A nanobody against ribosomal protein eL27

The nanobody covers a surface of eL27, a protein of the eukaryotic large ribosomal subunit, where strands and loops expose methionine, leucine, proline and phenylalanine side chains alongside basic residues. All structures and binding effects described here are computed, not measured, and may be mistaken.

Target: MGKFMKPGKVVMVLAGRYAGRKAVIVKNIDDGTADRPYSHALVAGIDRYPRKVTAPMGKKKIAKRSKIKAFVKVYNYNHLMPTRYSVDIPLDKTVVNKDVFRDPALKSKARREAKVKFEERYKTGKNKWFFQKLRF

Starting binder: QWQLVESGGGLVQAGGSLRLSCTASGFTLSKFYMGWYRQTAGNEREWVAFIDRDDDTVYADSVKGRFTISRDNAKNTVYLQMNSLKPEDTAVYYCAAIRFGRRGAVTYWGQGTPVTVSS

Modelled complex:
């Protein structure tokens, strides 16, 4: 599992509140830590996906449809399914890291950093698969 | 009753080949992401290969080029063709069926089939 859980790898969440959501690995911890003695990873993911936009749409409608709700969370590798996709979305690691979970304000800032960077990337048209909901 | 049954494991010499099968009953495999995992004693279960509902595949680096996952929806079966086996491939191999829905994900596990690769 560790080799495919590198930063930038896109995964699907298998368990918990965000099961079925796509996320990107921010930090992989293959050998565990004292408090989590198992392989785990910090991910940033998409809770609410942006809606499709087209060239005829006005700027106001495009902005409204391009909004993303992000999440950050730590998962056991067994709760993540690797995909063939990777993204190069630059998340600020001083803002998005494991220490944010000790403080709700830090966690909120981390979610906002992920949201901003995901929305910027979405508007470029790159990484389309990452921004698409799974079909059921 | 929903069930996954693995078969095809056994003892094989290094360099040899095995084909594992996993047959579903009680549900239709075509709606699931299917995967193979393996586990050695005292260690976490690790993924080996996945196949999505459109037959796109992904492999762990340790098995890429040697293992092939495939699916036969008519037989409700997923396969793992394992070639060029090494002693470090020795493990219990588990089939997994993963379905995503509006309310989350469901994972079904088989009971496992042991594979031993002798040097």
């Amino acid at each position: 599992m560790g080799k495919f859980m590198k930063p930038g790898k896109v995964v699907m969440v298998l368990a918990g509140r965000y099961a079925g959501r796509k996320a990107v690995i921010v930090k992989n911890i293959d050998d565990g830590t004292a408090d989590r003695p198992y392989s785990h990873a910090l991910v940033a993911g998409i809770d609410r996906y942006p809606r499709k936009v087209t060239a005829p749409m006005g700027k106001k409608k495009i902005a409204k449809r391009s909004k993303i709700k992000a999440f950050v969370k730590v998962y056991n590798y067994n709760h993540l399914m690797p995909t063939r996709y990777s993204v190069d979305i630059p998340l600020d690691k001083t803002v998005v890291n494991k220490d944010v979970f000790r403080d709700p304000a830090l966690k909120s800032k981390a979610r906002r950093e992920a949201k901003v960077k995901f929305e910027e990337r979405y508007k470029t048209g790159k990484n389309k698969w990452f921004f698409q909901k799974l079909r059921f | 009753q929903w069930q996954l049954v693995e078969s095809g494991g056994g003892l094989v010499q290094a360099g040899g080949s095995l084909r594992l099968s996993c047959t579903a009953s009680g549900f239709t495999l075509s709606k699931f992401y299917m995967g193979w995992y393996r586990q050695t004693a005292g260690n976490e279960r690790e993924w080996v290969a996945f196949i999505d509902r459109d037959d796109d595949t992904v492999y762990a680096d340790s098995v890429k080029g040697r293992f092939t996952i495939s699916r036969d929806n008519a037989k409700n079966t997923v396969y793992l063709q394992m070639n060029s086996l090494k002693p470090e491939d020795t493990a219990v191999y588990y089939c997994a069926a993963i379905r995503f829905g509006r309310r989350g994900a469901v994972t079904y596990w088989g009971q496992g089939t042991p594979v031993t690769v002798s040097s």

Residues are numbered sequentially along each chain, not by an antibody scheme. At the start, the binder's Tyr33 in CDR1, Phe50 in CDR2 and Phe100 in CDR3 gather around target Met81, while framework Trp47 lies against target Phe4 and Pro82.

The first mutant changes aspartate 54 to tyrosine and phenylalanine 100 to isoleucine, and is predicted to bind far more loosely than the start. Asp54 only grazes target Arg135, whereas Phe100 rests against target Met12, Leu14, Gly20, Met81, Leu134 and Phe136. The mutant cannot be placed reliably. Loss of the ring is the likelier cause, although this pairing cannot establish it.

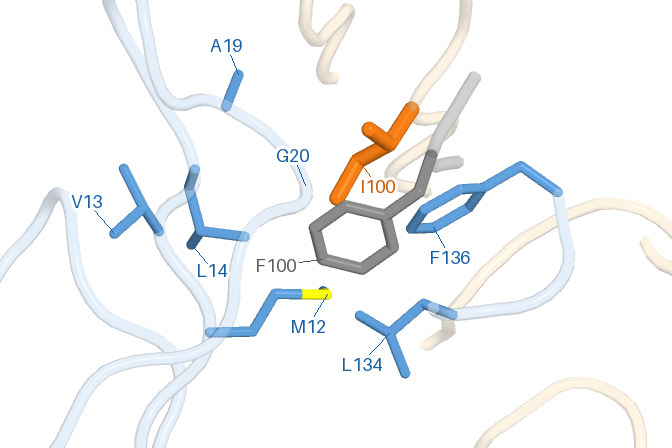
Phenylalanine 100 to isoleucine, with the old side chain gray, the new one orange, and target residues including Met12, Leu14 and Phe136 blue. Each close-up shows one of several predicted models, with close polar atoms joined by dashes; the text goes by what most predictions agree on, which may be fewer bonds.

Arginine 53 to isoleucine, in CDR2, is predicted to be affinity-lowering. Arg53 donates a hydrogen bond to the backbone of target Arg135, which a hydrocarbon side chain cannot do. That may explain the decline, but there is no dependable model of the mutant complex.

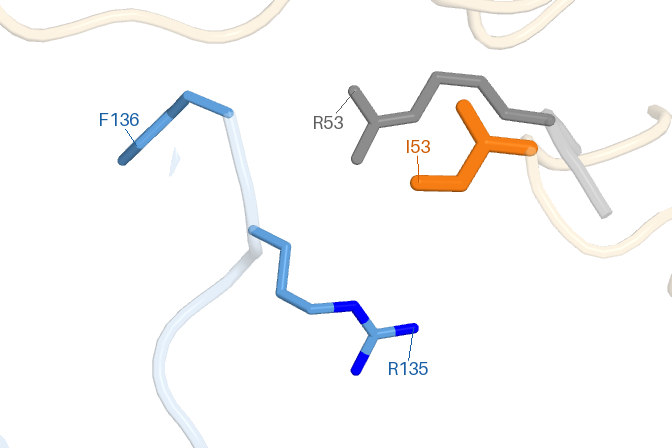
Arginine 53 to isoleucine, beside target Arg135 and Phe136.

Within the binder, changing phenylalanine 100 to threonine greatly decreases the computed affinity. No convincing bound arrangement emerges. A small, partly polar side chain presumably cannot cover the broad nonpolar patch that the ring occupies, and the starting design stands.

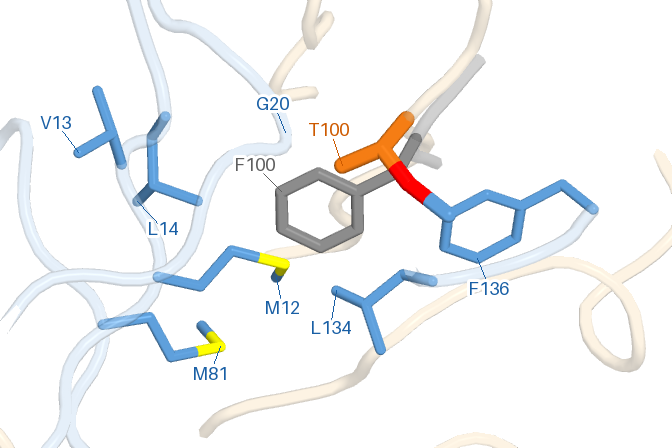
Phenylalanine 100 to threonine, among target Met12, Leu14, Met81 and Leu134.

Taken alone, aspartate 56 to tryptophan is expected to make binding far tighter. In CDR2, Asp56 forms a salt bridge with target Arg84. Tryptophan still lies against that arginine and also reaches target Phe4 and Thr83, while binder Asp52 takes over the salt bridge. Wider packing with the charge pairing preserved probably outweighs the losses elsewhere, which include the hydrogen bond from binder Arg53. This becomes the best design so far.

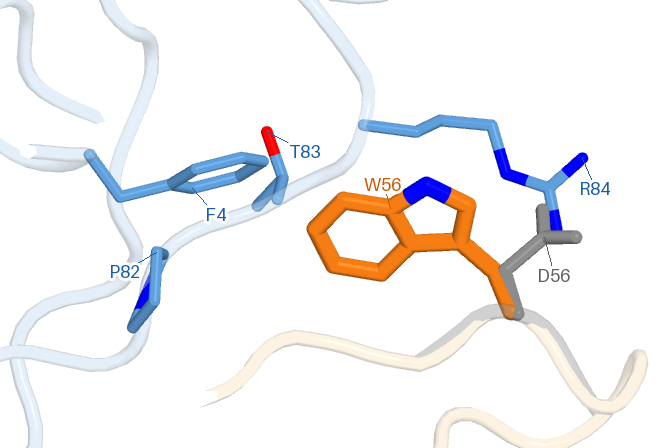
Aspartate 56 to tryptophan near target Phe4, Thr83 and Arg84, with the old binder laid onto the new pose.

Consider aspartate 54 to tyrosine with valine 58 to leucine, both in CDR2. Relative to the best design so far, predicted affinity is lowered. Tyr54 gives up a marginal contact with target Arg84, Leu58 meets target Phe4 and Pro82 just as valine does, and binder Arg99 parts from target Phe136. These contacts do not single out either replacement, and neither is kept.

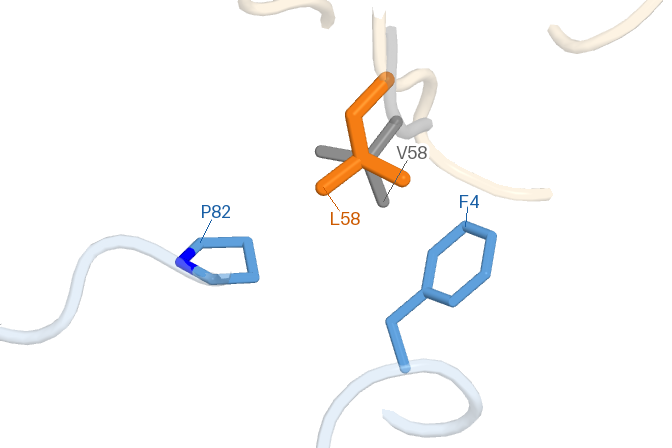
Valine 58 to leucine, against target Phe4 and Pro82.

With valine 58 to proline and arginine 99 to serine, the modelled binder is likely tighter than the best design so far. Both positions keep their target partners, Phe4 and Pro82 for the first and Phe136 for the second. Elsewhere, binder Tyr33 gains target Leu134 and binder Trp47 gains target Tyr77, although binder Asp61 comes near the like charge of target Asp30. Proline may stiffen the backbone in a useful shape, but the credit belongs to the pair, and both are carried forward.

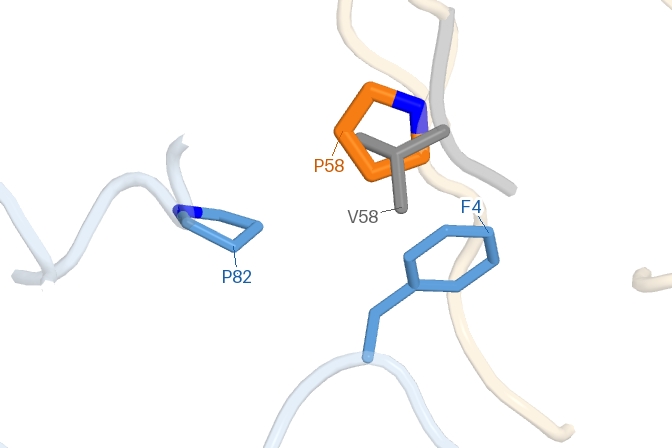
Valine 58 to proline, against target Phe4 and Pro82.

Threonine 57 to valine with proline 58 to leucine is computed to be strongly affinity-lowering. Val57 loses a light touch on target Phe4, while Leu58 retains proline's partners. The newly acquired contacts of binder Tyr33 and Trp47 disappear, suggesting that this stretch of CDR2 influences how the whole binder sits. Thr57 and Pro58 stay.

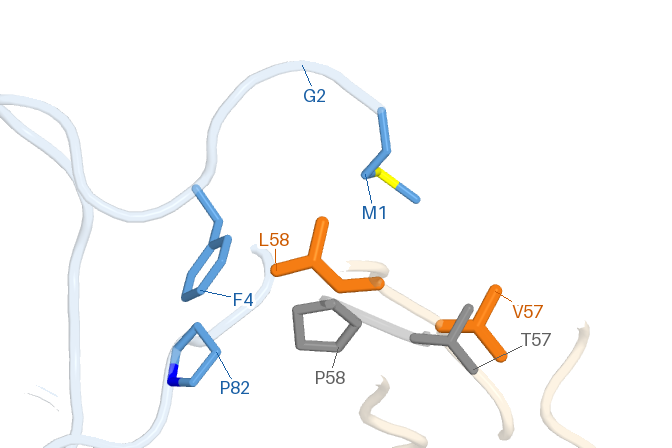
Proline 58 to leucine and threonine 57 to valine, near target Met1, Gly2, Phe4 and Pro82.

Changing proline 58 to tryptophan and glycine 104 to tryptophan sharply decreases the binder's predicted affinity. Pro58 sits against target Phe4 and Pro82, and Gly104 in CDR3 skims target Ala19 and Gly20. Either site may lack room for an indole ring, but the mutant's placement is too uncertain to tell.

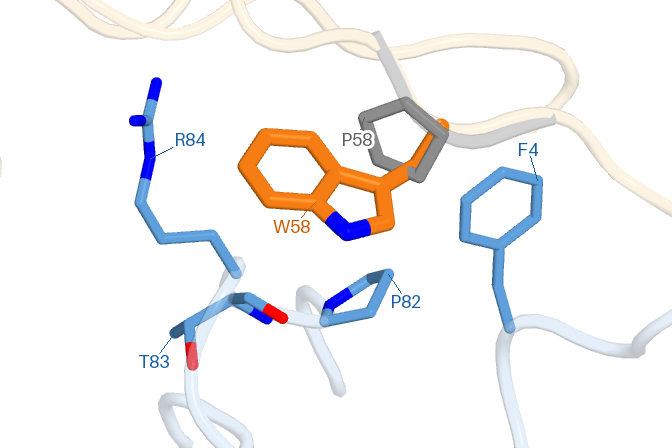
Proline 58 to tryptophan near target Phe4 and Pro82, with the mutant laid onto the earlier design's pose.

Taken together, phenylalanine 50 to leucine, glycine 101 to alanine and alanine 105 to arginine are expected to make binding far weaker. Phe50 covers target Met81 and Pro82, Ala105 meets target Leu14 and Ala19, and Gly101 has no lasting partner. Without a trustworthy mutant complex, both the lost ring and a bulky charge at a nonpolar site remain plausible causes.

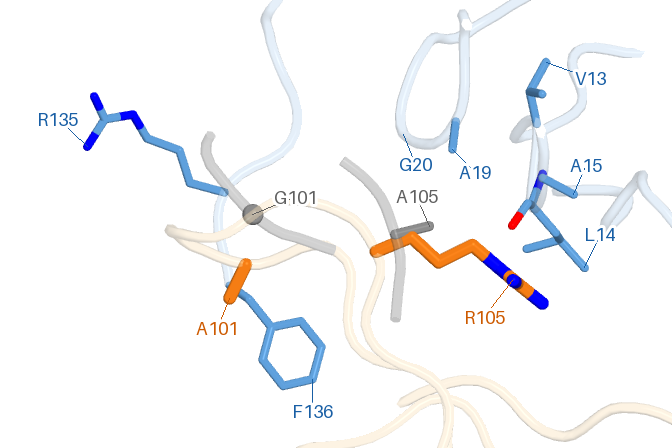
Alanine 105 to arginine and glycine 101 to alanine near target Leu14, Ala19 and Phe136, with the mutant laid onto the earlier design's pose.

Consider phenylalanine 32 to methionine, in CDR1. Modelled affinity is lowered relative to the best design so far. The ring contacts target Phe136, whereas methionine finds no stable partner, so an aromatic pairing appears useful here. Binder Trp47 also loses target Met5, and binder Lys64 loses target Gly2 and Phe4.

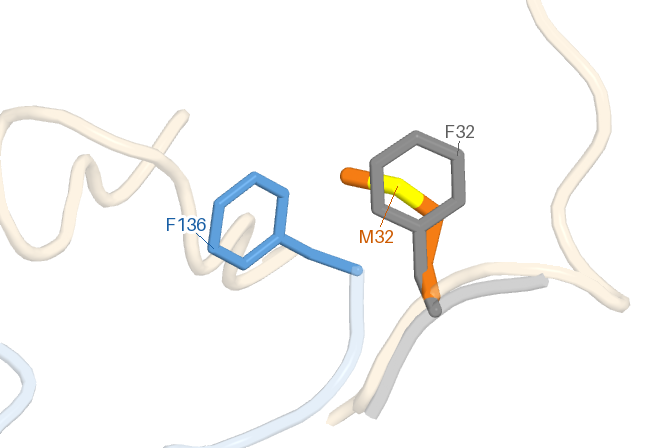
Phenylalanine 32 to methionine, beside target Phe136.

With phenylalanine 32 to tryptophan and arginine 53 to isoleucine, the prediction is a looser binder. Both original side chains lean on target Phe136 at this stage, but tryptophan scarcely reaches it and isoleucine makes no sustained contact. A new contact between binder Asp54 and target Arg84 apparently fails to compensate, and Phe32 and Arg53 remain.

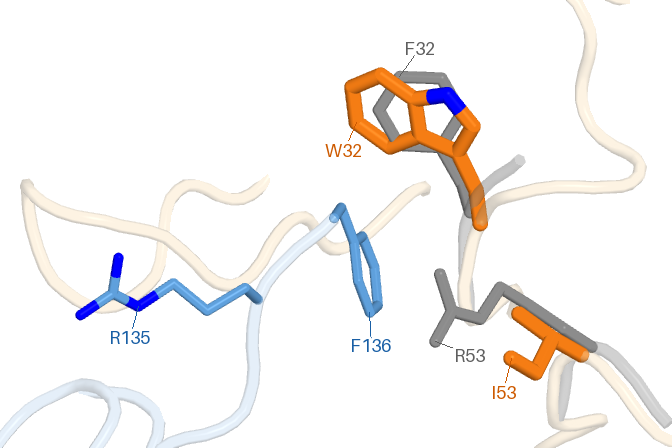
Arginine 53 to isoleucine and phenylalanine 32 to tryptophan, beside target Arg135 and Phe136.

The CDR3 combination of glycine 101 to valine, alanine 105 to valine and threonine 107 to isoleucine is predicted to be affinity-enhancing. Val101 just brushes target Phe136, Val105 keeps alanine's contacts with target Leu14 and Ala19, and position 107 still has no regular partner. Valine may fill the nonpolar site better, yet binder Tyr33 loses target Leu134 and binder Phe100 loses a backbone hydrogen bond to target Phe136, so the contacts do not clearly explain the gain. All three replacements are kept.

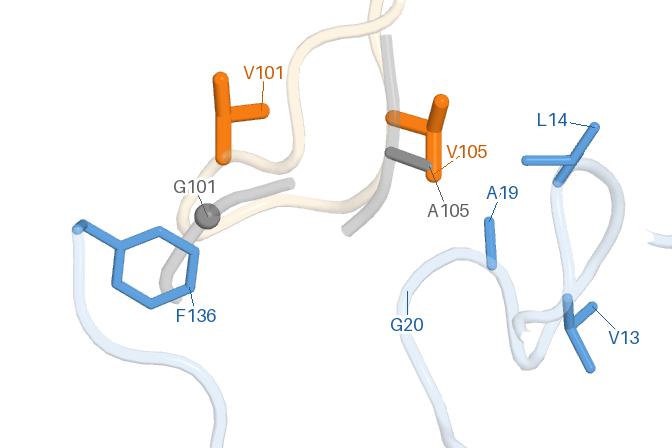
Alanine 105 to valine and glycine 101 to valine, near target Leu14, Ala19 and Phe136.

Within the binder, changing tryptophan 56 to aspartate, arginine 102 to serine and valine 105 to alanine greatly decreases the expected affinity. Each shrinks a side chain that touches the target: Trp56 at Phe4, Pro82, Thr83 and Arg84, Arg102 at Phe136, and Val105 at Leu14 and Ala19. Lost packing is a reasonable inference, though the mutant has no well-defined position on the target.

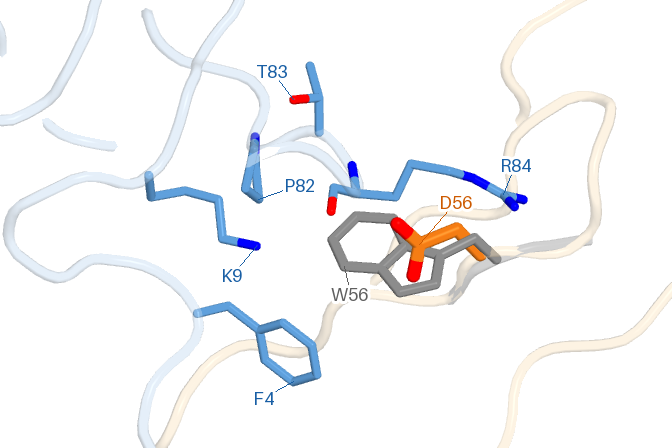
Tryptophan 56 to aspartate near target Phe4, Pro82 and Arg84, with the mutant laid onto the earlier design's pose.

On its own, tryptophan 56 to arginine gives a mutant predicted to bind far less tightly than the best design so far. Of tryptophan's partners, arginine keeps only target Arg84, bringing two positive charges together, and the salt bridge from binder Asp52 is lost. Repulsion and reduced packing probably both contribute.

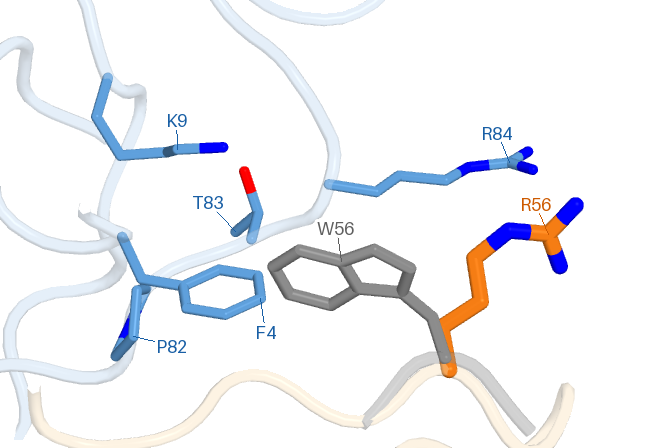
Tryptophan 56 to arginine, near target Phe4, Lys9 and Arg84.

Consider tryptophan 56 to aspartate with valine 101 to leucine and valine 106 to threonine. Computed affinity falls far below that of the best design so far. Asp56 touches only target Arg84, without its original salt bridge. Position 101 still grazes target Phe136 and position 106 remains without a partner, which points to the missing tryptophan as the probable cause.

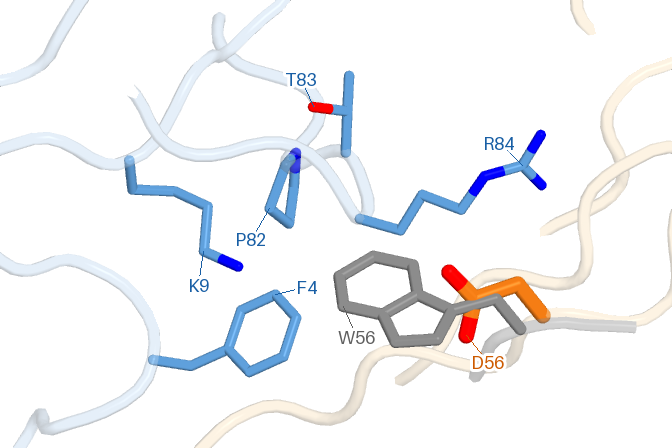
Tryptophan 56 to aspartate, near target Phe4, Pro82, Thr83 and Arg84.

The best design overall carries Trp56, Pro58, Ser99, Val101, Val105 and Ile107. It is predicted to bind far more tightly than the start, with a confidently modelled interface.

Final binder: QWQLVESGGGLVQAGGSLRLSCTASGFTLSKFYMGWYRQTAGNEREWVAFIDRDDWTPYADSVKGRFTISRDNAKNTVYLQMNSLKPEDTAVYYCAAISFVRRGVVIYWGQGTPVTVSS

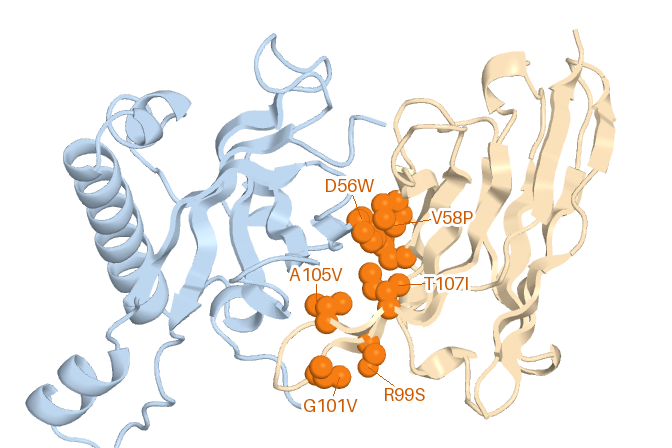
The final complex, with the target pale blue, the binder pale orange, and side chains that differ from the start as orange spheres.

Against this target, the predictions favor two aromatic anchors: Phe100 on the patch around target Met12, Leu14 and Met81, and Trp56 across target Phe4 and Pro82 to Arg84, with binder Asp52 supplying the salt bridge. They also favor keeping binder Phe32 and Arg53 near the target's C terminus. On evidence from combined replacements only, they support proline at binder position 58, phenylalanine at 50 and a compact nonpolar residue at 105. They disfavor a smaller, nonaromatic side chain at 100 and either aspartate or arginine at 56, and, less certainly, added bulk at 58 or 104 and arginine at 105.